User: The target is a DUF2552 domain-containing protein from Bacillaceae: MKKDKFQSMKNIAQDKTWVSFLNNNHPFSLMHWSIGGIHDEQKNVWLLQDEMTFQAQEFPTIDDAITWMRENMEDVTDVL
The starting nanobody is: QLQLVESGGGLVQAGGSLRLSCTASGSYRVMGWFRQGPGKEREFVASISWSGSYHYYVDSVKGRFTISRDNAKNTLYLQMNSLKSEDTAVYYCAALPAGDPRDPPHWGKGTRVTVSS

Predicted starting complex, target first:
Amino acid sequence: MKKDKFQSMKNIAQDKTWVSFLNNNHPFSLMHWSIGGIHDEQKNVWLLQDEMTFQAQEFPTIDDAITWMRENMEDVTDVL
Amino acid sequence: QLQLVESGGGLVQAGGSLRLSCTASGSYRVMGWFRQGPGKEREFVASISWSGSYHYYVDSVKGRFTISRDNAKNTLYLQMNSLKSEDTAVYYCAALPAGDPRDPPHWGKGTRVTVSS
Repeated sequence: MKKDKFQSMKNIAQDKTWVSFLNNNHPFSLMHWSIGGIHDEQKNVWLLQDEMTFQAQEFPTIDDAITWMRENMEDVTDVL
Repeated sequence: QLQLVESGGGLVQAGGSLRLSCTASGSYRVMGWFRQGPGKEREFVASISWSGSYHYYVDSVKGRFTISRDNAKNTLYLQMNSLKSEDTAVYYCAALPAGDPRDPPHWGKGTRVTVSS
């Protein structure tokens, strides 16, 4: 049972549809949003939000978000 | 419901100071200030976490603006010193509600700051 923090983060976010964490002591959230129109053009996205600036980055899948985070976040802690 | 009420805006000469206040009626994990100048998009100015442990400022205001909280009054402050004409804007208080981060940010109605030369 040797899971890295990104796999743990993915598991939590898939289970409860969001996860909070720190990267270099800076707070972030990864969360699922369902957006869409009435005519079955509903889209599901994952938002990675910088909690200090309120800015968010969209990803079409959780795997896309996790891949980006592995490449761009070097010190993830306090995954909740 | 959760509400944010700003105050403290006004007309001030360049080089002067103003202190903005924002009183919150609920619980937040982060509060901050954004501003929108004439013909510009809204931009981030400063933010502070609920605990006060994390502060962040846009580069253009570092050393001139100070964000702080008074937990007893549930009030956010922005002390603005050495004001410049480019600081002229409507300043909005904003907050990330406590709890589920999928709750969208809350916004105040704004308070106008005009810096004259």
What does the site look like?

Advisor: It spans target strands bearing Trp18, Met31, Trp33 and Phe54, and loop residues including Glu51, Met52 and Thr53. All structures here are modeled, and the effects on binding are estimates that no experiment has tested.

User: With that nanobody as the baseline, what does P105R in CDR3 do?

Advisor: It is computed to be unfavorable. Binder Pro105 rests against target Phe54, while the arginine variant has no reliable pose. A flexible, charged chain probably replaces the compact ring poorly.

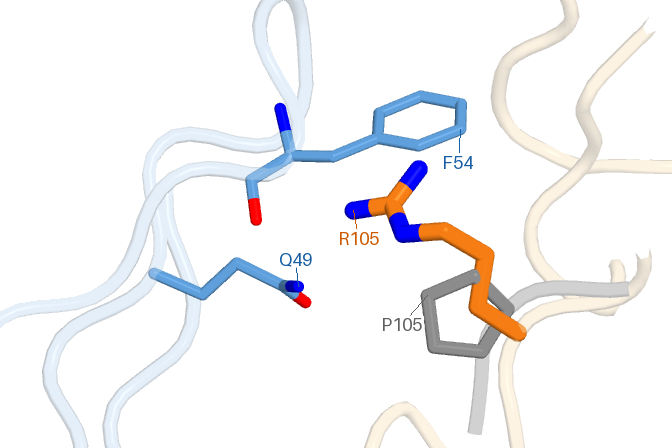
P105R is overlaid on the earlier pose, with the old side chain gray, the new one orange, and target Gln49 and Phe54 blue. Each close-up shows one of several predicted models, with close polar atoms joined by dashes; the text counts only contacts that most of the models share.

User: What about R102L, in the same loop?

Advisor: This variant is expected to be a weaker binder. Binder Arg102 hydrogen-bonds to target Thr17 and lies against Met31 and Trp33. Leucine cannot form that bond, which may be why the model cannot place the variant confidently.

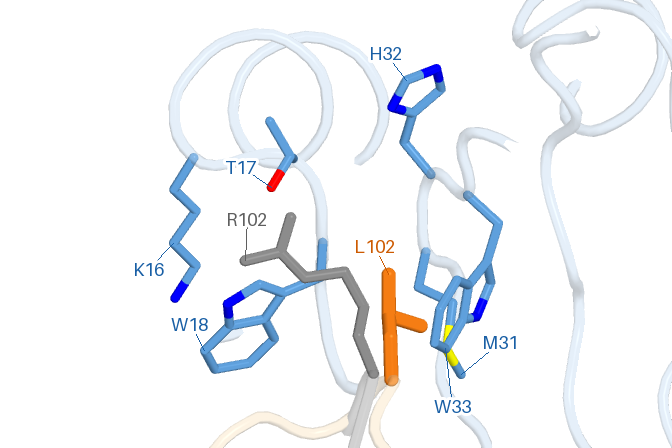
R102L is overlaid on the earlier pose near target Thr17, Met31 and Trp33.

User: And L96N, earlier in CDR3?

Advisor: That mutation is computed to be unfavorable. Binder Leu96 sits against target Glu51 and Phe54; with asparagine, the pose is uncertain. A small polar amide likely offers the aromatic ring too little nonpolar surface.

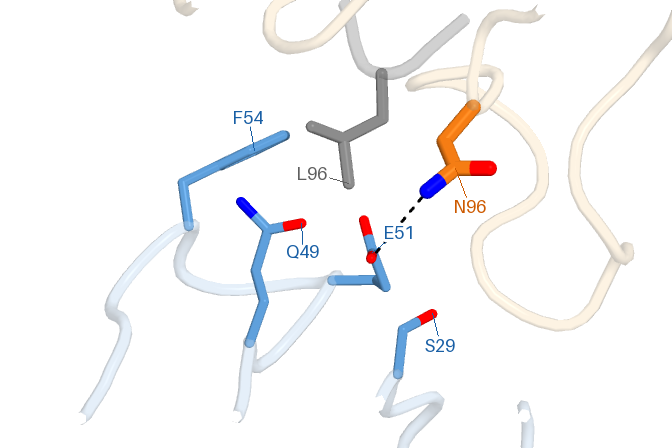
L96N is shown with target Gln49, Glu51 and Phe54.

User: How does V30K in CDR1 fare?

Advisor: A weaker binder is expected. Binder Val30 nestles among target Glu51, Met52 and Phe54, and lysine yields no dependable pose. Its length may outweigh any attraction to the glutamate.

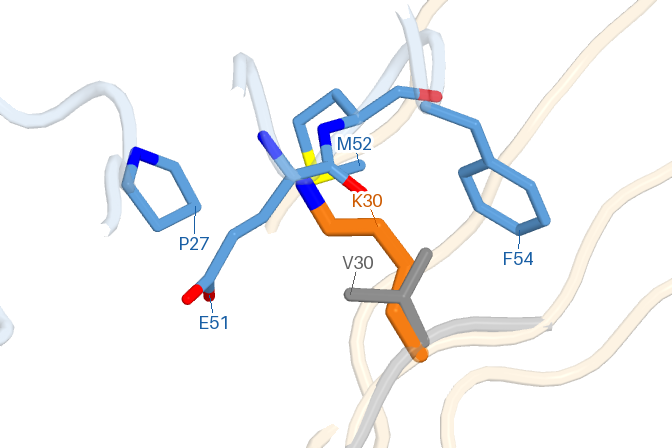
V30K is laid onto the earlier pose beside target Glu51, Met52 and Phe54.

User: What happens with P101V in CDR3?

Advisor: The step is computed to be unfavorable. Binder Pro101 fits against target Trp18, Ser29 and Met31, whereas the valine variant's placement is unresolved. Both are nonpolar, so proline's shape or backbone constraint probably matters.

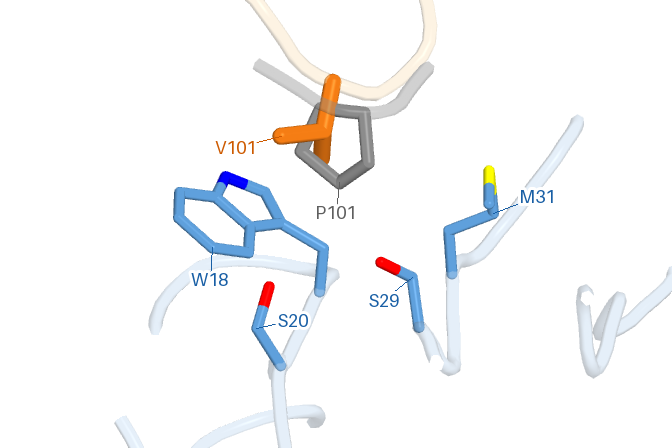
P101V is laid onto the earlier pose beside target Trp18, Ser29 and Met31.

User: And the charge reversal R102E?

Advisor: It is expected to give a weaker binder. No trustworthy pose emerges. Glutamate is shorter than arginine and lacks its hydrogen-bond donors, so it may fail to span target Thr17, Met31 and Trp33.

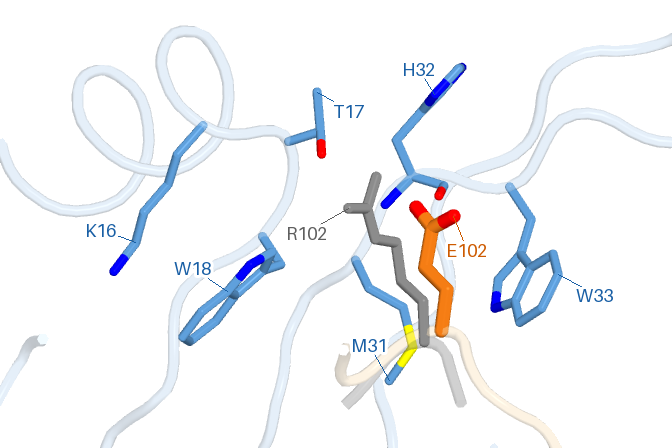
R102E appears on the earlier pose with target Thr17, Met31 and Trp33.

User: What does V30R do?

Advisor: Arginine here is computed to be unfavorable. Valine's fit against target Glu51, Met52 and Phe54 gives way to an uncertain pose. As with lysine, a long charged chain seems hard to accommodate.

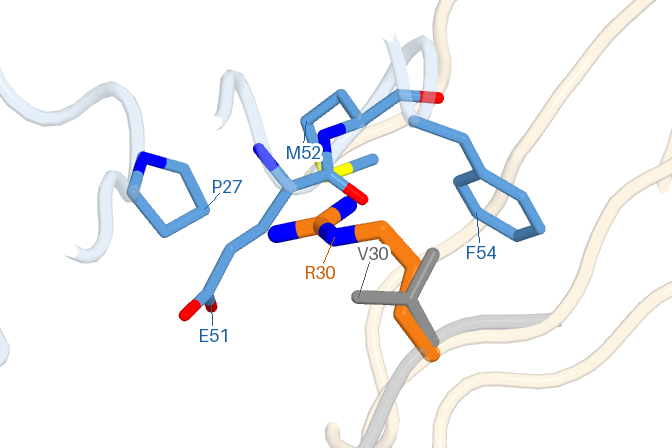
V30R appears on the earlier pose with target Glu51, Met52 and Phe54.

User: How about L96R?

Advisor: It is computed to be about neutral, so the starting design remains the baseline. Binder Arg96 keeps leucine's contacts with target Glu51 and Phe54 and adds a hydrogen bond to Gln49. Its aliphatic stem plausibly stands in for leucine. Elsewhere, binder Arg102 gains a hydrogen bond to the backbone of target His32, while binder Val30 loses contact with target Phe54.

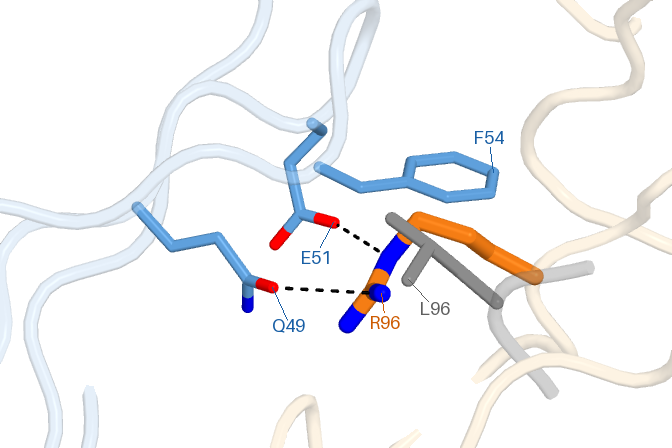
L96R is shown with target Gln49, Glu51 and Phe54.

User: What about H55T, at the end of CDR2?

Advisor: This variant is expected to be a far stronger binder and becomes the baseline. Both histidine and threonine only graze target Met52. Binder Arg102 gains the bond to target His32's backbone, and binder Val30 loses target Phe54, but the neutral L96R shows those shifts too. The contacts therefore don't explain the gain.

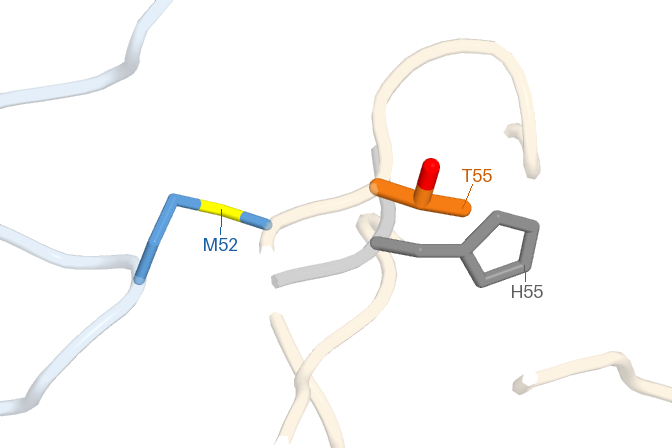
H55T is shown beside target Met52.

User: With Thr55 carried forward, what does V30T do?

Advisor: It is computed to be strongly unfavorable. Binder Val30 now touches target Glu51 and Met52, and threonine leaves the pose in doubt. The two side chains are similar in size, which suggests that valine's nonpolar character matters too.

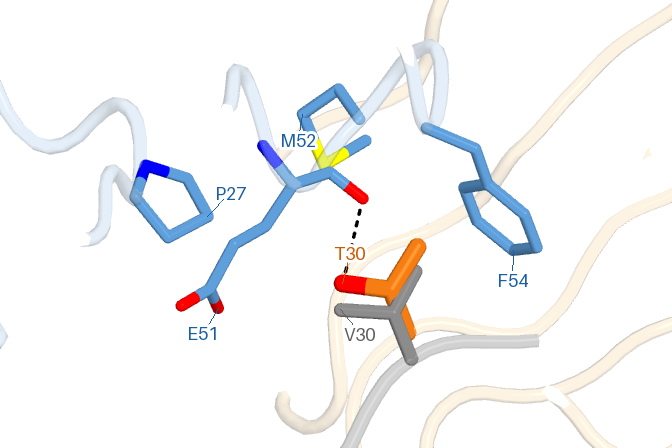
V30T is shown with target Glu51, Met52 and Phe54.

User: And P101Y?

Advisor: A much weaker binder is expected. Proline's seat against target Trp18, Ser29 and Met31 has no reliable counterpart in the variant. Tyrosine may be too bulky, or may let the loop change shape.

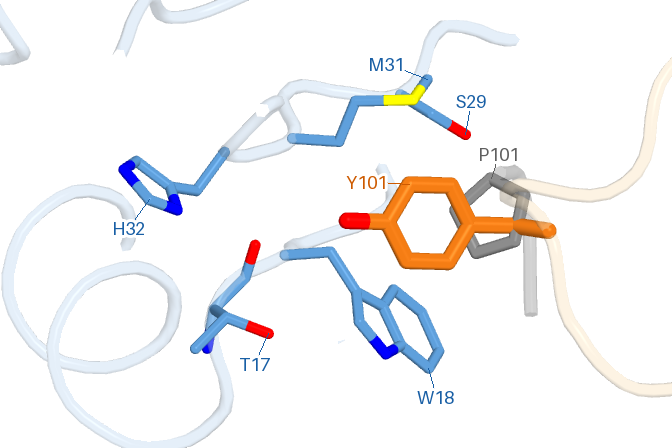
P101Y is overlaid on the earlier pose near target Trp18, Ser29 and Met31.

User: What about P101R?

Advisor: This mutation is computed to be highly unfavorable. The model cannot settle on a pose. Like valine and tyrosine, arginine lacks the backbone-locking ring that seems to suit the patch around target Trp18.

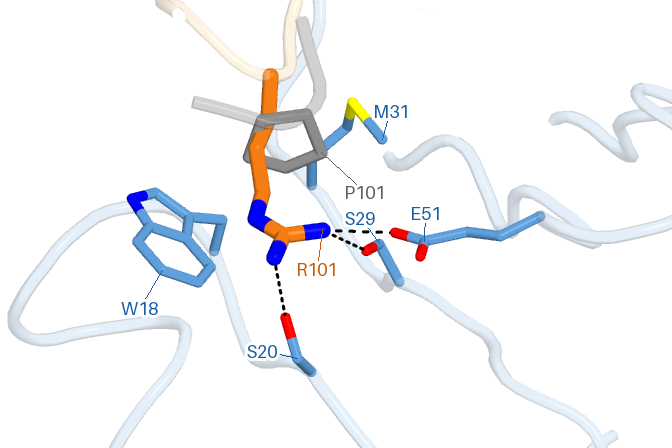
P101R is shown with target Trp18, Ser29 and Met31.

User: How does R102G compare with the baseline?

Advisor: It is expected to be a far weaker binder. Binder Arg102 bonds to target Thr17 and the His32 backbone while lying along Met31 and Trp33. Glycine has no side chain to offer this patch, a likely reason its variant cannot be placed reliably.

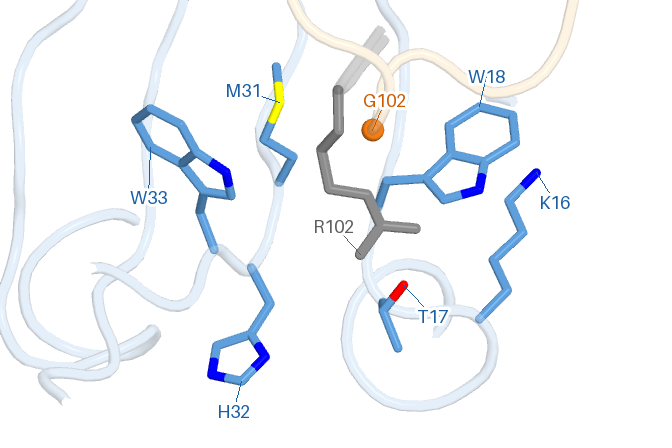
R102G is shown with target Thr17, Met31, His32 and Trp33.

User: What does L96H do?

Advisor: Histidine here is computed to be very unfavorable. Leucine's contacts with target Glu51 and Phe54 give way to an unresolved pose. Taken with asparagine and arginine, this suggests the position needs an aliphatic stretch that a rigid polar ring cannot supply.

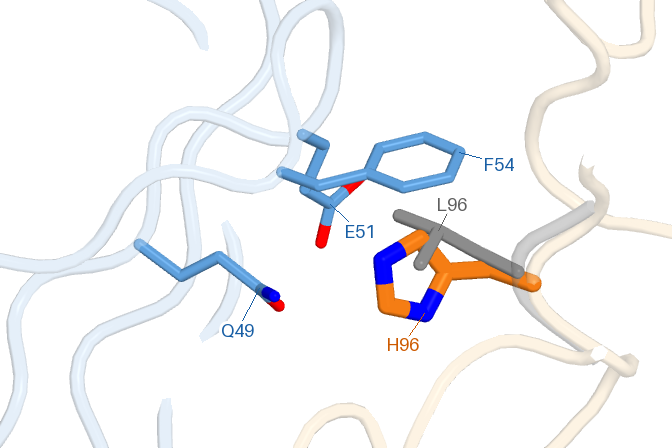
L96H is laid onto the earlier pose beside target Gln49, Glu51 and Phe54.

User: And Y56N, just past CDR2?

Advisor: The result is expected to be a much weaker binder. In the baseline, binder Tyr56 covers target His26, Met52 and Thr53. Asparagine gives no convincing pose, probably because it cannot replace that broad aromatic surface.

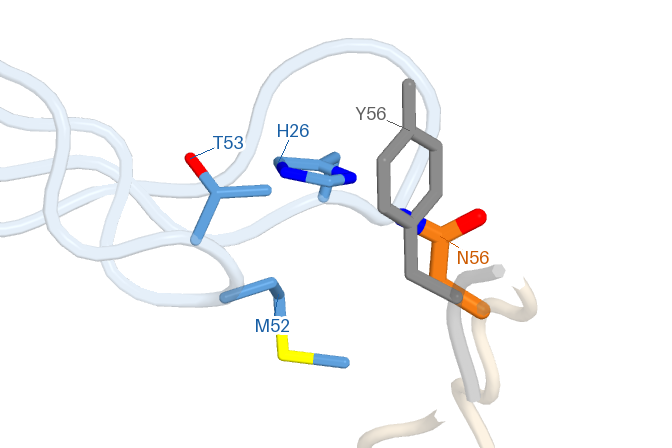
Y56N is shown with target His26, Met52 and Thr53.

User: How does D100M in CDR3 turn out?

Advisor: The step is computed to be strongly unfavorable. Binder Asp100 only brushes target Trp18, whereas methionine lies against it. Binder Val30, Tyr54 and Leu96 also gain contacts with target Phe54, Leu22 and Gln49, respectively, while binder Trp107 loses target Phe54. That loss, or a role for aspartate in shaping the loop, might contribute, but the contacts offer no clear explanation.

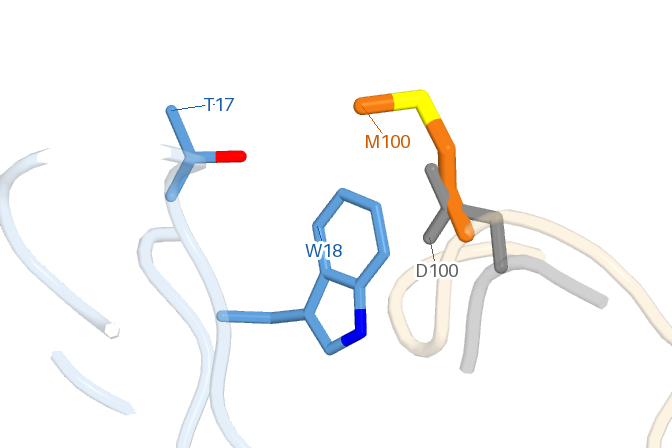
D100M is shown with target Thr17 and Trp18.

User: What about R29K in CDR1?

Advisor: A far weaker binder is expected. Binder Arg29 forms a salt bridge with target Glu51. Lysine keeps the charge, yet its pose is uncertain, so arginine's reach or forked hydrogen-bonding group probably matters.

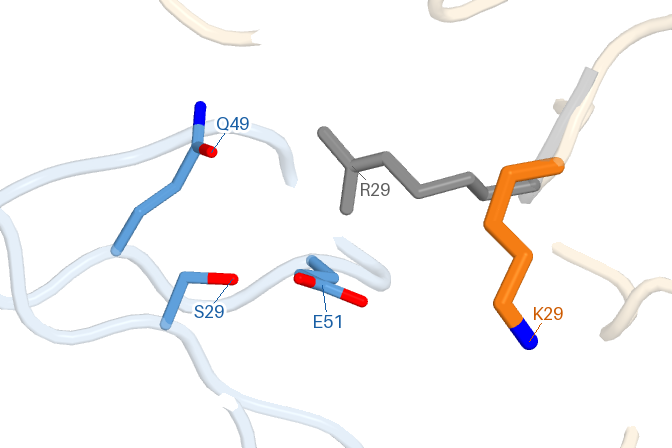
R29K appears on the earlier pose with target Ser29, Gln49 and Glu51.

User: And S49A in CDR2?

Advisor: It is computed to be favorable and joins the baseline. Serine and alanine both make only glancing contact with target Met52. Removing the hydroxyl may suit the local structure, but the contacts don't account for the improvement.

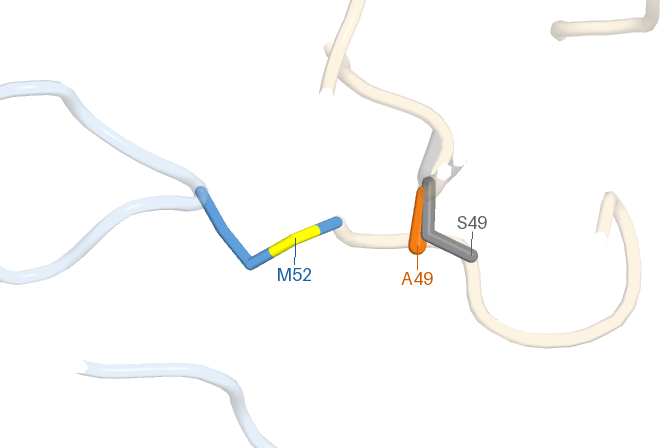
S49A is shown beside target Met52.

User: Which design comes out best overall?

Advisor: The nanobody carrying H55T and S49A, which has a confidently modeled interface and is expected to be a far stronger binder than the start.
Its sequence is: QLQLVESGGGLVQAGGSLRLSCTASGSYRVMGWFRQGPGKEREFVASIAWSGSYTYYVDSVKGRFTISRDNAKNTLYLQMNSLKSEDTAVYYCAALPAGDPRDPPHWGKGTRVTVSS

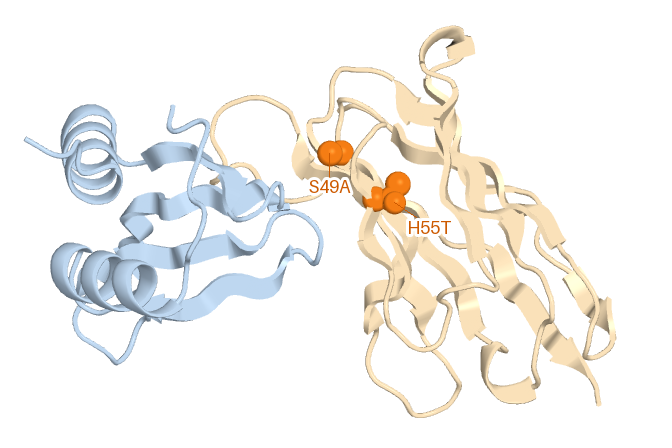
The final complex shows the target in pale blue and the binder in pale orange, with the H55T and S49A side chains as orange spheres.

User: What does this target want from a binder?

Advisor: The predictions favor nonpolar and aromatic cover over target Glu51 through Phe54. Binder Phe34, Ala94, Leu96, Pro105 and Trp107 surround target Phe54. Binder Val30, Phe44, Tyr54 and Tyr56 gather around target Met52, whose backbone hydrogen-bonds to binder Ser47.

They also favor two arginines on the binder: Arg29 for the salt bridge to target Glu51, and Arg102 for the patch formed by target Thr17, Met31, His32 and Trp33. Among the residues compared, the binder does best with small, nonpolar valine at 30, an aromatic ring at 56, an aliphatic stretch at 96 and prolines at 101 and 105. At the interface's edge, it does best with Ala49, Thr55 and Asp100, for reasons the contacts leave open.

The predictions argue against shortening either arginine, replacing those prolines, or putting polar side chains at binder position 30 and compact polar ones at 56 or 96. Even a conservative swap, or one that adds contacts, can lower predicted affinity.